Shaping a minibinder against a Flavobacterium DUF4468 protein

The target is a DUF4468 domain-containing protein from Flavobacterium.

Target sequence: MKKVIFFFLFSISCFAQVHNFYVKNNSLVWENVIITNQDNIPEFIAHHPRLSIASSNHSYKGKGTEIRHTCEGCSSYMDNELSFDFEIKLREGKYSIIVYNLIYTVMSQENHRKIIIADSIMLKKGGIRNDLNKDLTCLDIYFNRIFSMTGIYKNKL

Starting binder: GELELLSRDEIRRALARFLAEQGDRSPRVRRLIRRALEAIDRGRNAVEVAFETPDQLDHPYADIFERVLRAVGNE

All structures and binding outcomes here are computer predictions, not measurements.

The first candidate makes the binder swaps L5F, A62L and E66A. L5, on the binder's strand, rests against target H47, I152 and Y153, while A62 grazes target R145 and E66 forms a salt bridge with it. The modelled interface deteriorates sharply. No reliable pose emerges, perhaps because of added bulk or the missing charge pair, and the starting design remains the template for further swaps.

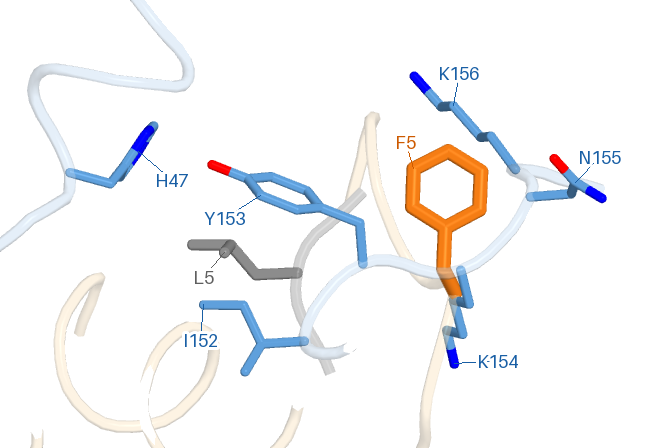
L5F overlaid on the template's pose near target H47, I152 and Y153, with the old side chain gray, the new one orange and target residues blue. These views use one predicted model apiece and draw its polar contacts as dashes; a bond that most other predictions lack is treated as absent in the text.

Next come E10R, R28D, R44I and F51Q. E10 pairs with target K154, R28 has no steady partner, R44 lies near the like-charged target R50, and F51 nestles among target H47, H48, P49 and I152. The modelled interface deteriorates badly, leaving no credible placement. Facing a lysine with arginine and making a packing residue polar are both plausible causes.

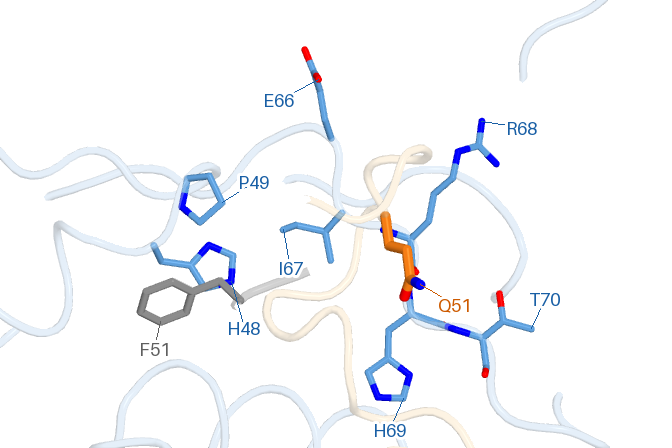
F51Q overlaid on the template's pose near target H48 and P49.

Another candidate combines L3N, V47Y and E52R. L3 lies against target F44, M149, Y153 and N155, V47 brushes target I152, and E52 pairs with target R50. Again the modelled interface deteriorates greatly, and the pose is uncertain. Asparagine probably suits the oily patch poorly, and arginine would repel R50.

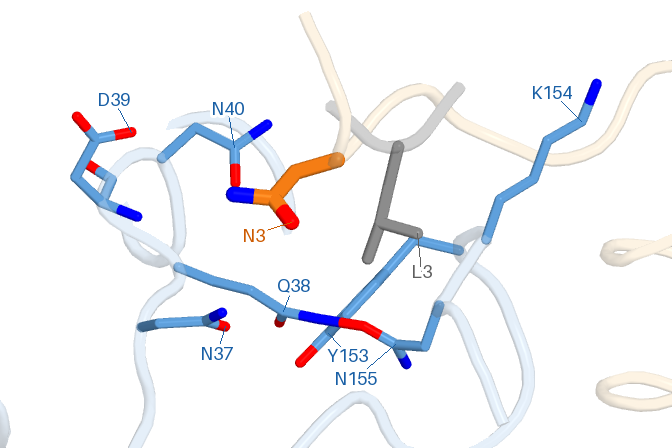
L3N near target Q38, Y153 and N155.

E2W, L3Q and A62Q follow. E2 makes a backbone hydrogen bond with target K156, L3 covers the patch around target F44, and A62 skims target R145. The modelled interface deteriorates severely, with no dependable pose. A polar residue at position 3 is again a suspect.

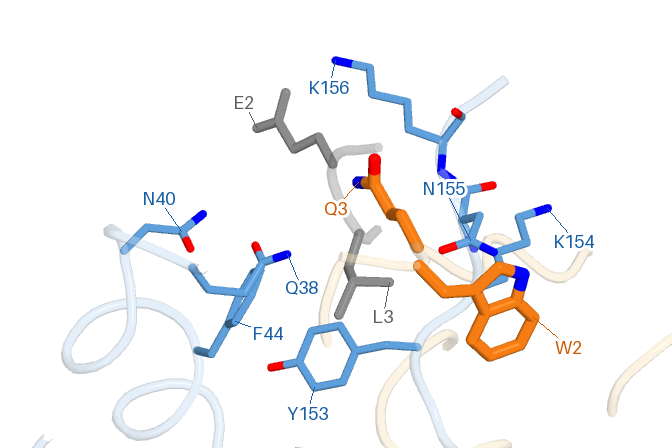
L3Q and E2W overlaid on the template's pose near target F44, Y153 and K156.

The next swaps are E4V, F51L and P54M. E4 holds target K154 by a backbone bond and a salt bridge, F51 sits beside target H47 and H48, and P54 meets target R145. The modelled interface improves, and this candidate becomes the template. V4 keeps the backbone bond without the salt bridge, L51 keeps phenylalanine's partners, and M54 leans on R145. Binder R28 and D55 gain hydrogen bonds to target T70 and Y142, respectively. Valine favors strands and removing proline may relax the helix, but no swap can be credited alone.

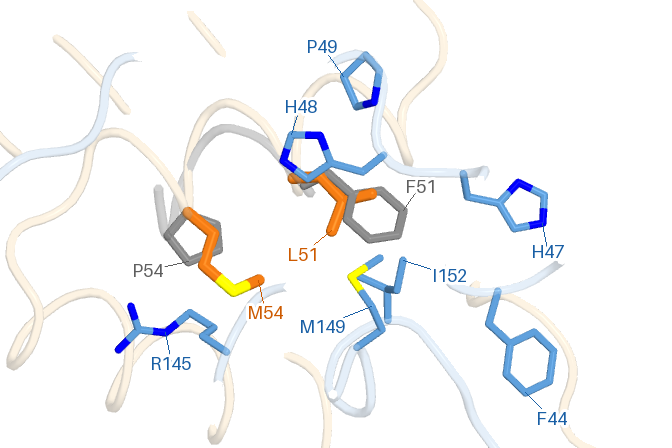
F51L and P54M near target H47, H48, P49, R145 and I152.

This template receives G1N, L5I, V47M and D58K. G1 barely reaches target Q38, L5 and V47 lie by target H47 and I152, and D58 bonds to the backbone of target E72. The modelled interface deteriorates markedly. N1 bonds to Q38 and M47 packs more closely, but I5 shifts to target F44 and K58 loses the backbone bond. Binder R28 and E52 also lose their polar links, which may outweigh the gains.

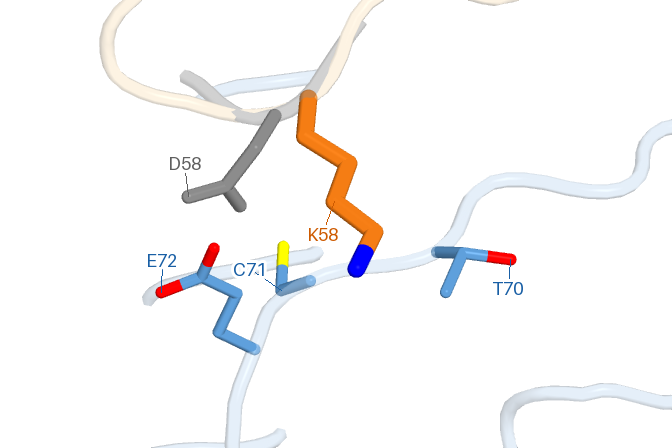
D58K beside target T70, C71 and E72.

V4I, E48N and D55E come next. V4 runs alongside target K154, E48 touches target P49, and D55 hydrogen-bonds to target H48, Y142 and the T70 backbone. The modelled interface deteriorates steeply, and no trustworthy pose remains. The swaps look mild, but aspartate's network may depend on its short reach.

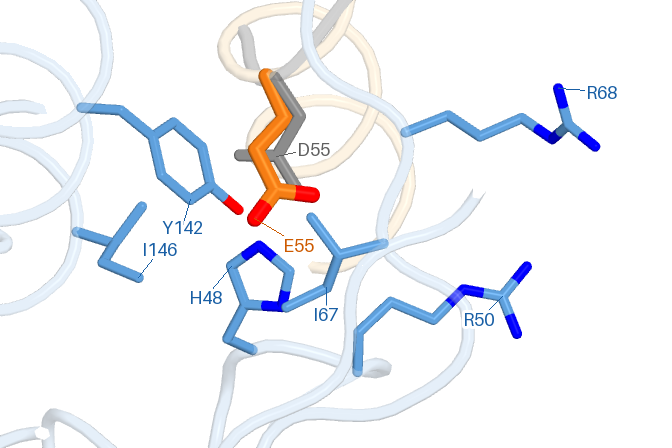
D55E overlaid on the template's pose near target H48, R50 and Y142.

A further candidate carries L5N, E48Y and D63G. L5 contacts target H47, I152 and Y153, E48 rests on target P49, and D63 pairs with target R145. The modelled interface deteriorates heavily, without a convincing pose. Asparagine brings polarity to a packing site, and glycine may loosen its helix.

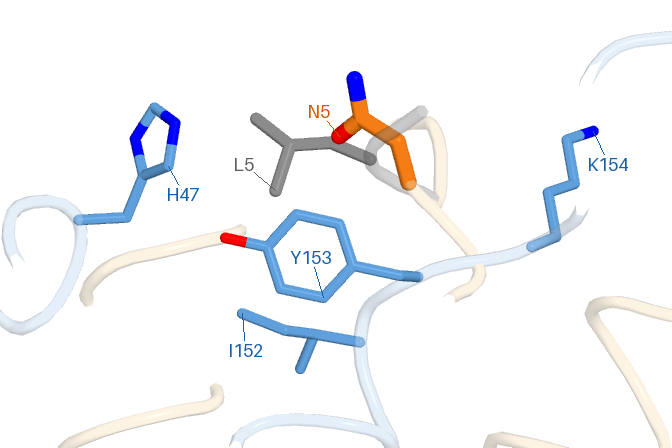
L5N overlaid on the template's pose near target H47, I152 and Y153.

Now D55E appears with G1T, Q56W and L69H. D55 bridges target H48 and Y142, G1 grazes target Q38, Q56 bonds through its backbone to target T70, and L69 touches target G151. The modelled interface deteriorates considerably. E55 keeps its side-chain hydrogen bonds and adds a salt bridge to target R50, yet both it and W56 lose their backbone bonds to T70. That loss may matter more than the new charge pair.

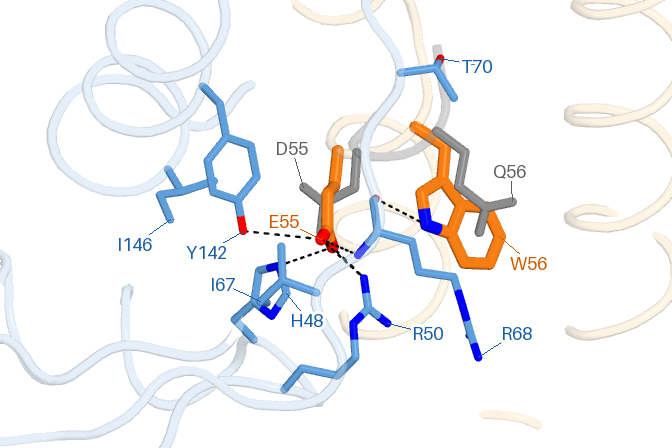
D55E and Q56W near target H48, R50, T70 and Y142.

The following candidate has L3F, L5A and D63E. L3 contacts target Q38, F44, Y153 and N155, L5 meets target H47, I152 and Y153, and D63 pairs with target R145. The modelled interface holds about level, so the template stays. F3 also reaches target M149 and K154, A5 retains only Y153, and E63 has no steady partner. The larger ring may offset the losses, and neither L5 nor the D63 salt bridge appears indispensable.

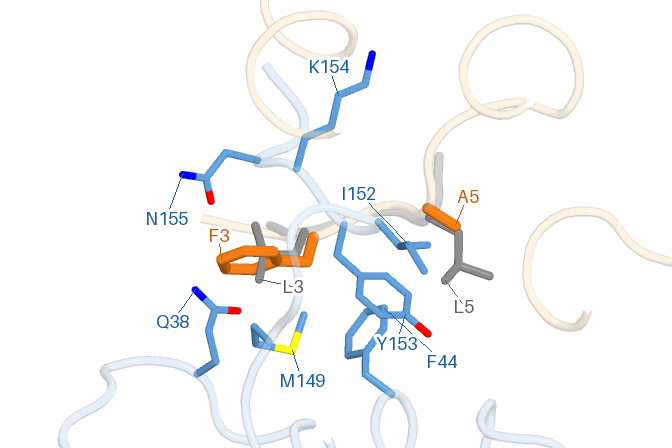
L3F and L5A near target F44, M149 and Y153.

E2R, E10L, V47S and D63L are then combined. E2, E10 and D63 form salt bridges with target K156, K154 and R145, respectively, while V47 skims target H47 and I152. The modelled interface deteriorates drastically, and the binder finds no clear position. Removing these acids together probably weakens attraction to a basic surface.

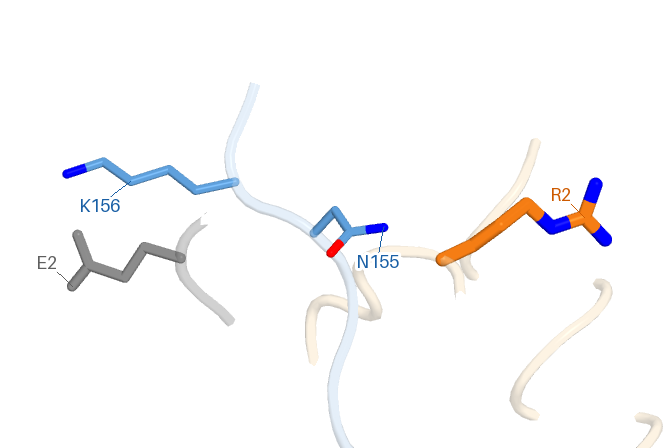
E2R overlaid on the template's pose near target N155 and K156.

Next are V4A, D58E and D63N. V4 lies against target K154 and K156, D58 bonds to the target E72 backbone, and D63 pairs with target R145. The modelled interface deteriorates substantially. A4 keeps its backbone bond but stops packing on K154, and N63 hardly reaches R145. E58 loses its hydrogen bond while staying near the like-charged E72, a plausible source of strain.

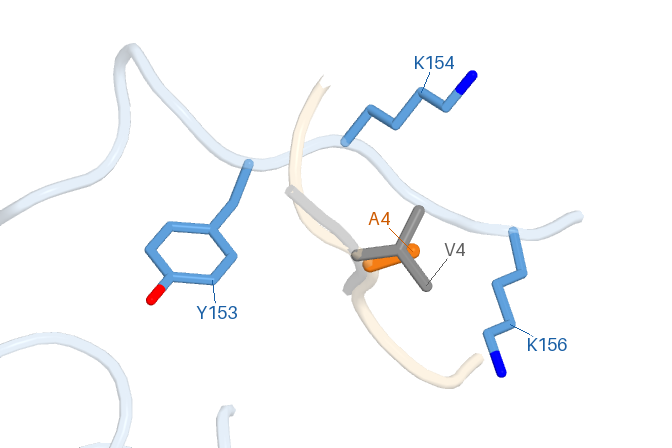
V4A near target Y153, K154 and K156.

Another set is M54D, H59F and E66D. M54 leans on target R145 and E66 grazes it. H59 packs against target C138, I141 and Y142, with hydrogen bonds to R145 and the C138 backbone. The modelled interface deteriorates sharply. D54 gains a salt bridge to R145 as binder D63 loses its own, and D66 bonds to the target G151 backbone. F59 touches only I141, suggesting that histidine's ring nitrogens matter here.

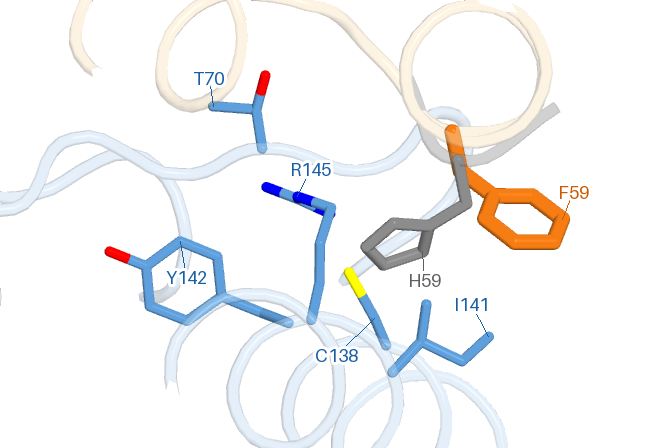
H59F near target C138, I141, Y142 and R145.

E48A, Q56R, D58S and Y61A follow. E48 rests on target P49, Q56 bonds to target T70, D58 sits against target E72, and Y61 has no steady target contact. The modelled interface improves greatly, making this candidate the template. A48 and R56 preserve the old contacts, S58 touches E72 without the hydrogen bond, and binder L3 regains target M149. Relief of repulsion from E72 may help, though the contacts change too little to explain so large a gain.

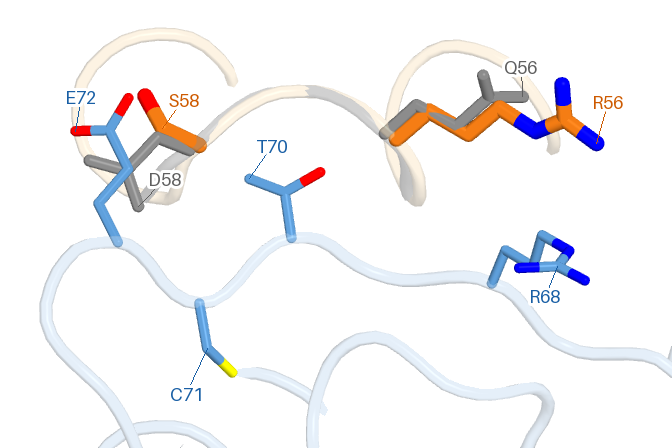
D58S and Q56R near target R68, T70 and E72.

The new template takes E2F, E10Y and H59L. E2 bonds to the target K156 backbone, E10 pairs with target K154, and H59 sits among target C138, Y142 and R145. The modelled interface deteriorates severely, with no reliable pose. Leucine cannot supply histidine's hydrogen bonds, and tyrosine gives up a salt bridge, so either could contribute.

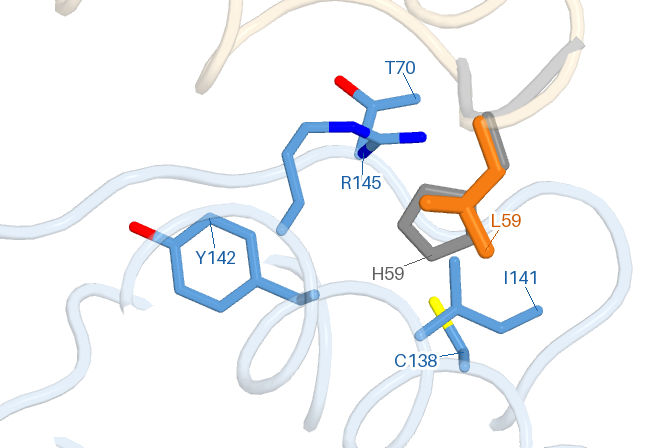
H59L overlaid on the template's pose near target C138, I141, Y142 and R145.

Then come E2Y, V4A, L5I and L6M. E2, V4 and L6 make backbone bonds with target K156, K154 and I152, respectively, and L5 touches target H47 and Y153. The modelled interface is essentially unchanged, and the template stays. Those backbone bonds all survive, and I5 adds contact with I152. Pairing through the backbone probably explains this tolerance, and V4A and L5I seem unlikely to have caused the earlier setbacks alone.

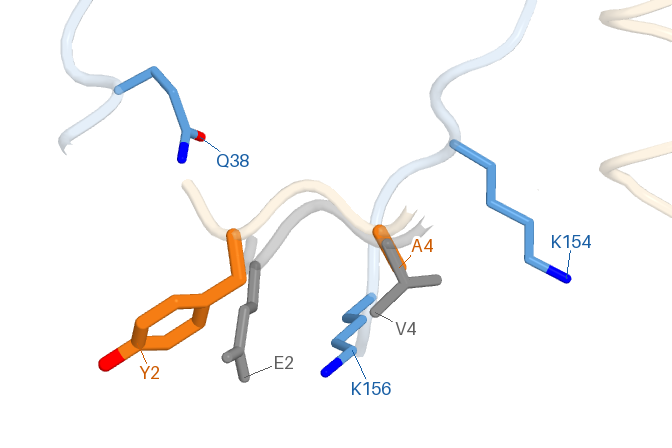
V4A and E2Y near target Q38, K154 and K156.

The next candidate contains L5M, A48L and L69K. L5 meets target H47 and Y153, A48 touches target P49, and L69 rests on target G151. The modelled interface deteriorates badly, leaving the pose unresolved. Leucine may crowd P49, or lysine may fit poorly at a nonpolar contact.

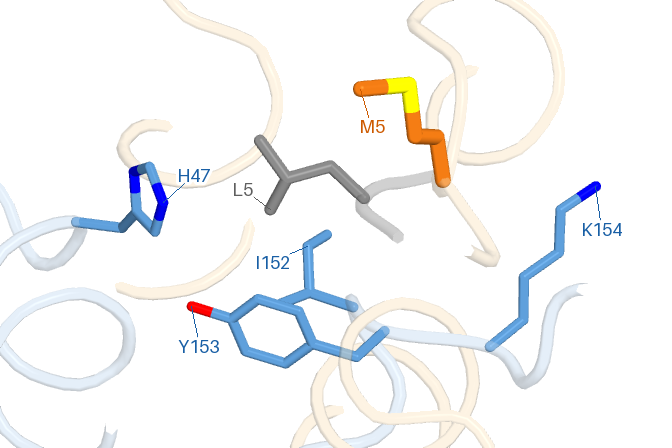
L5M overlaid on the template's pose near target H47, I152 and Y153.

E2R, D55N and R70L are tried together. E2 bonds to the target K156 backbone, D55 links target H48, Y142 and T70, and R70 touches target G151. The modelled interface deteriorates markedly. R2 and L70 keep their contacts, but N55 retains only the H48 bond, and binder L51 leaves target H47. Together with the glutamate variants, this suggests that position 55 needs both aspartate's charge and its length.

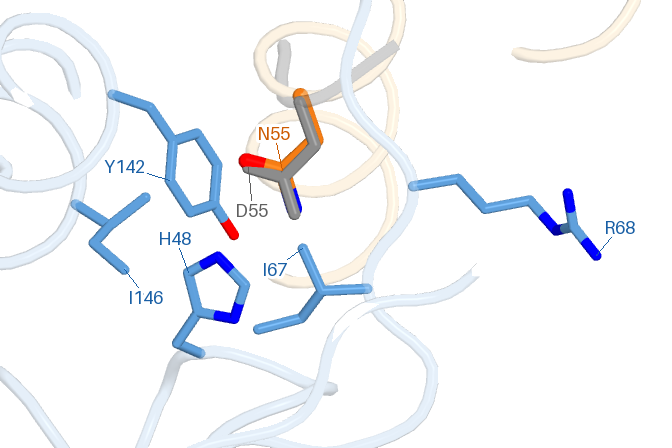
D55N near target H48, Y142 and I146.

The best design carries E4V, E48A, F51L, P54M, Q56R, D58S and Y61A, and its modelled interface is confident and far better than the starting one.

Final binder: GELVLLSRDEIRRALARFLAEQGDRSPRVRRLIRRALEAIDRGRNAVAVALETMDRLSHPAADIFERVLRAVGNE

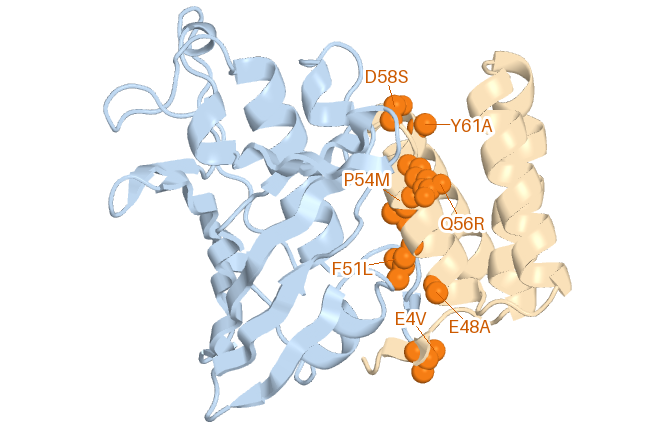
The final complex, with the target pale blue, the binder pale orange and side chains that differ from the start as orange spheres.

The predictions favor a binder whose positions 2, 4 and 6 pair through the backbone with target K156, K154 and I152. Position 3 suits leucine or phenylalanine against target F44, M149 and Y153, while position 5 accepts leucine, isoleucine or alanine in suitable company. On the helices, they favor nonpolar side chains at 51 and 54, aspartate at 55 for target H48 and Y142, and histidine at 59 for target C138 and R145. Acids at 10 and 52 complement target K154 and R50, and small neutral residues suit 48 and 58.

Because the swaps come in groups, each preference is an inference. The predictions argue against polar residues at 3, bulk at 48, charge at 58, positive residues facing the target's lysines and arginines, and even conservative replacement of D55.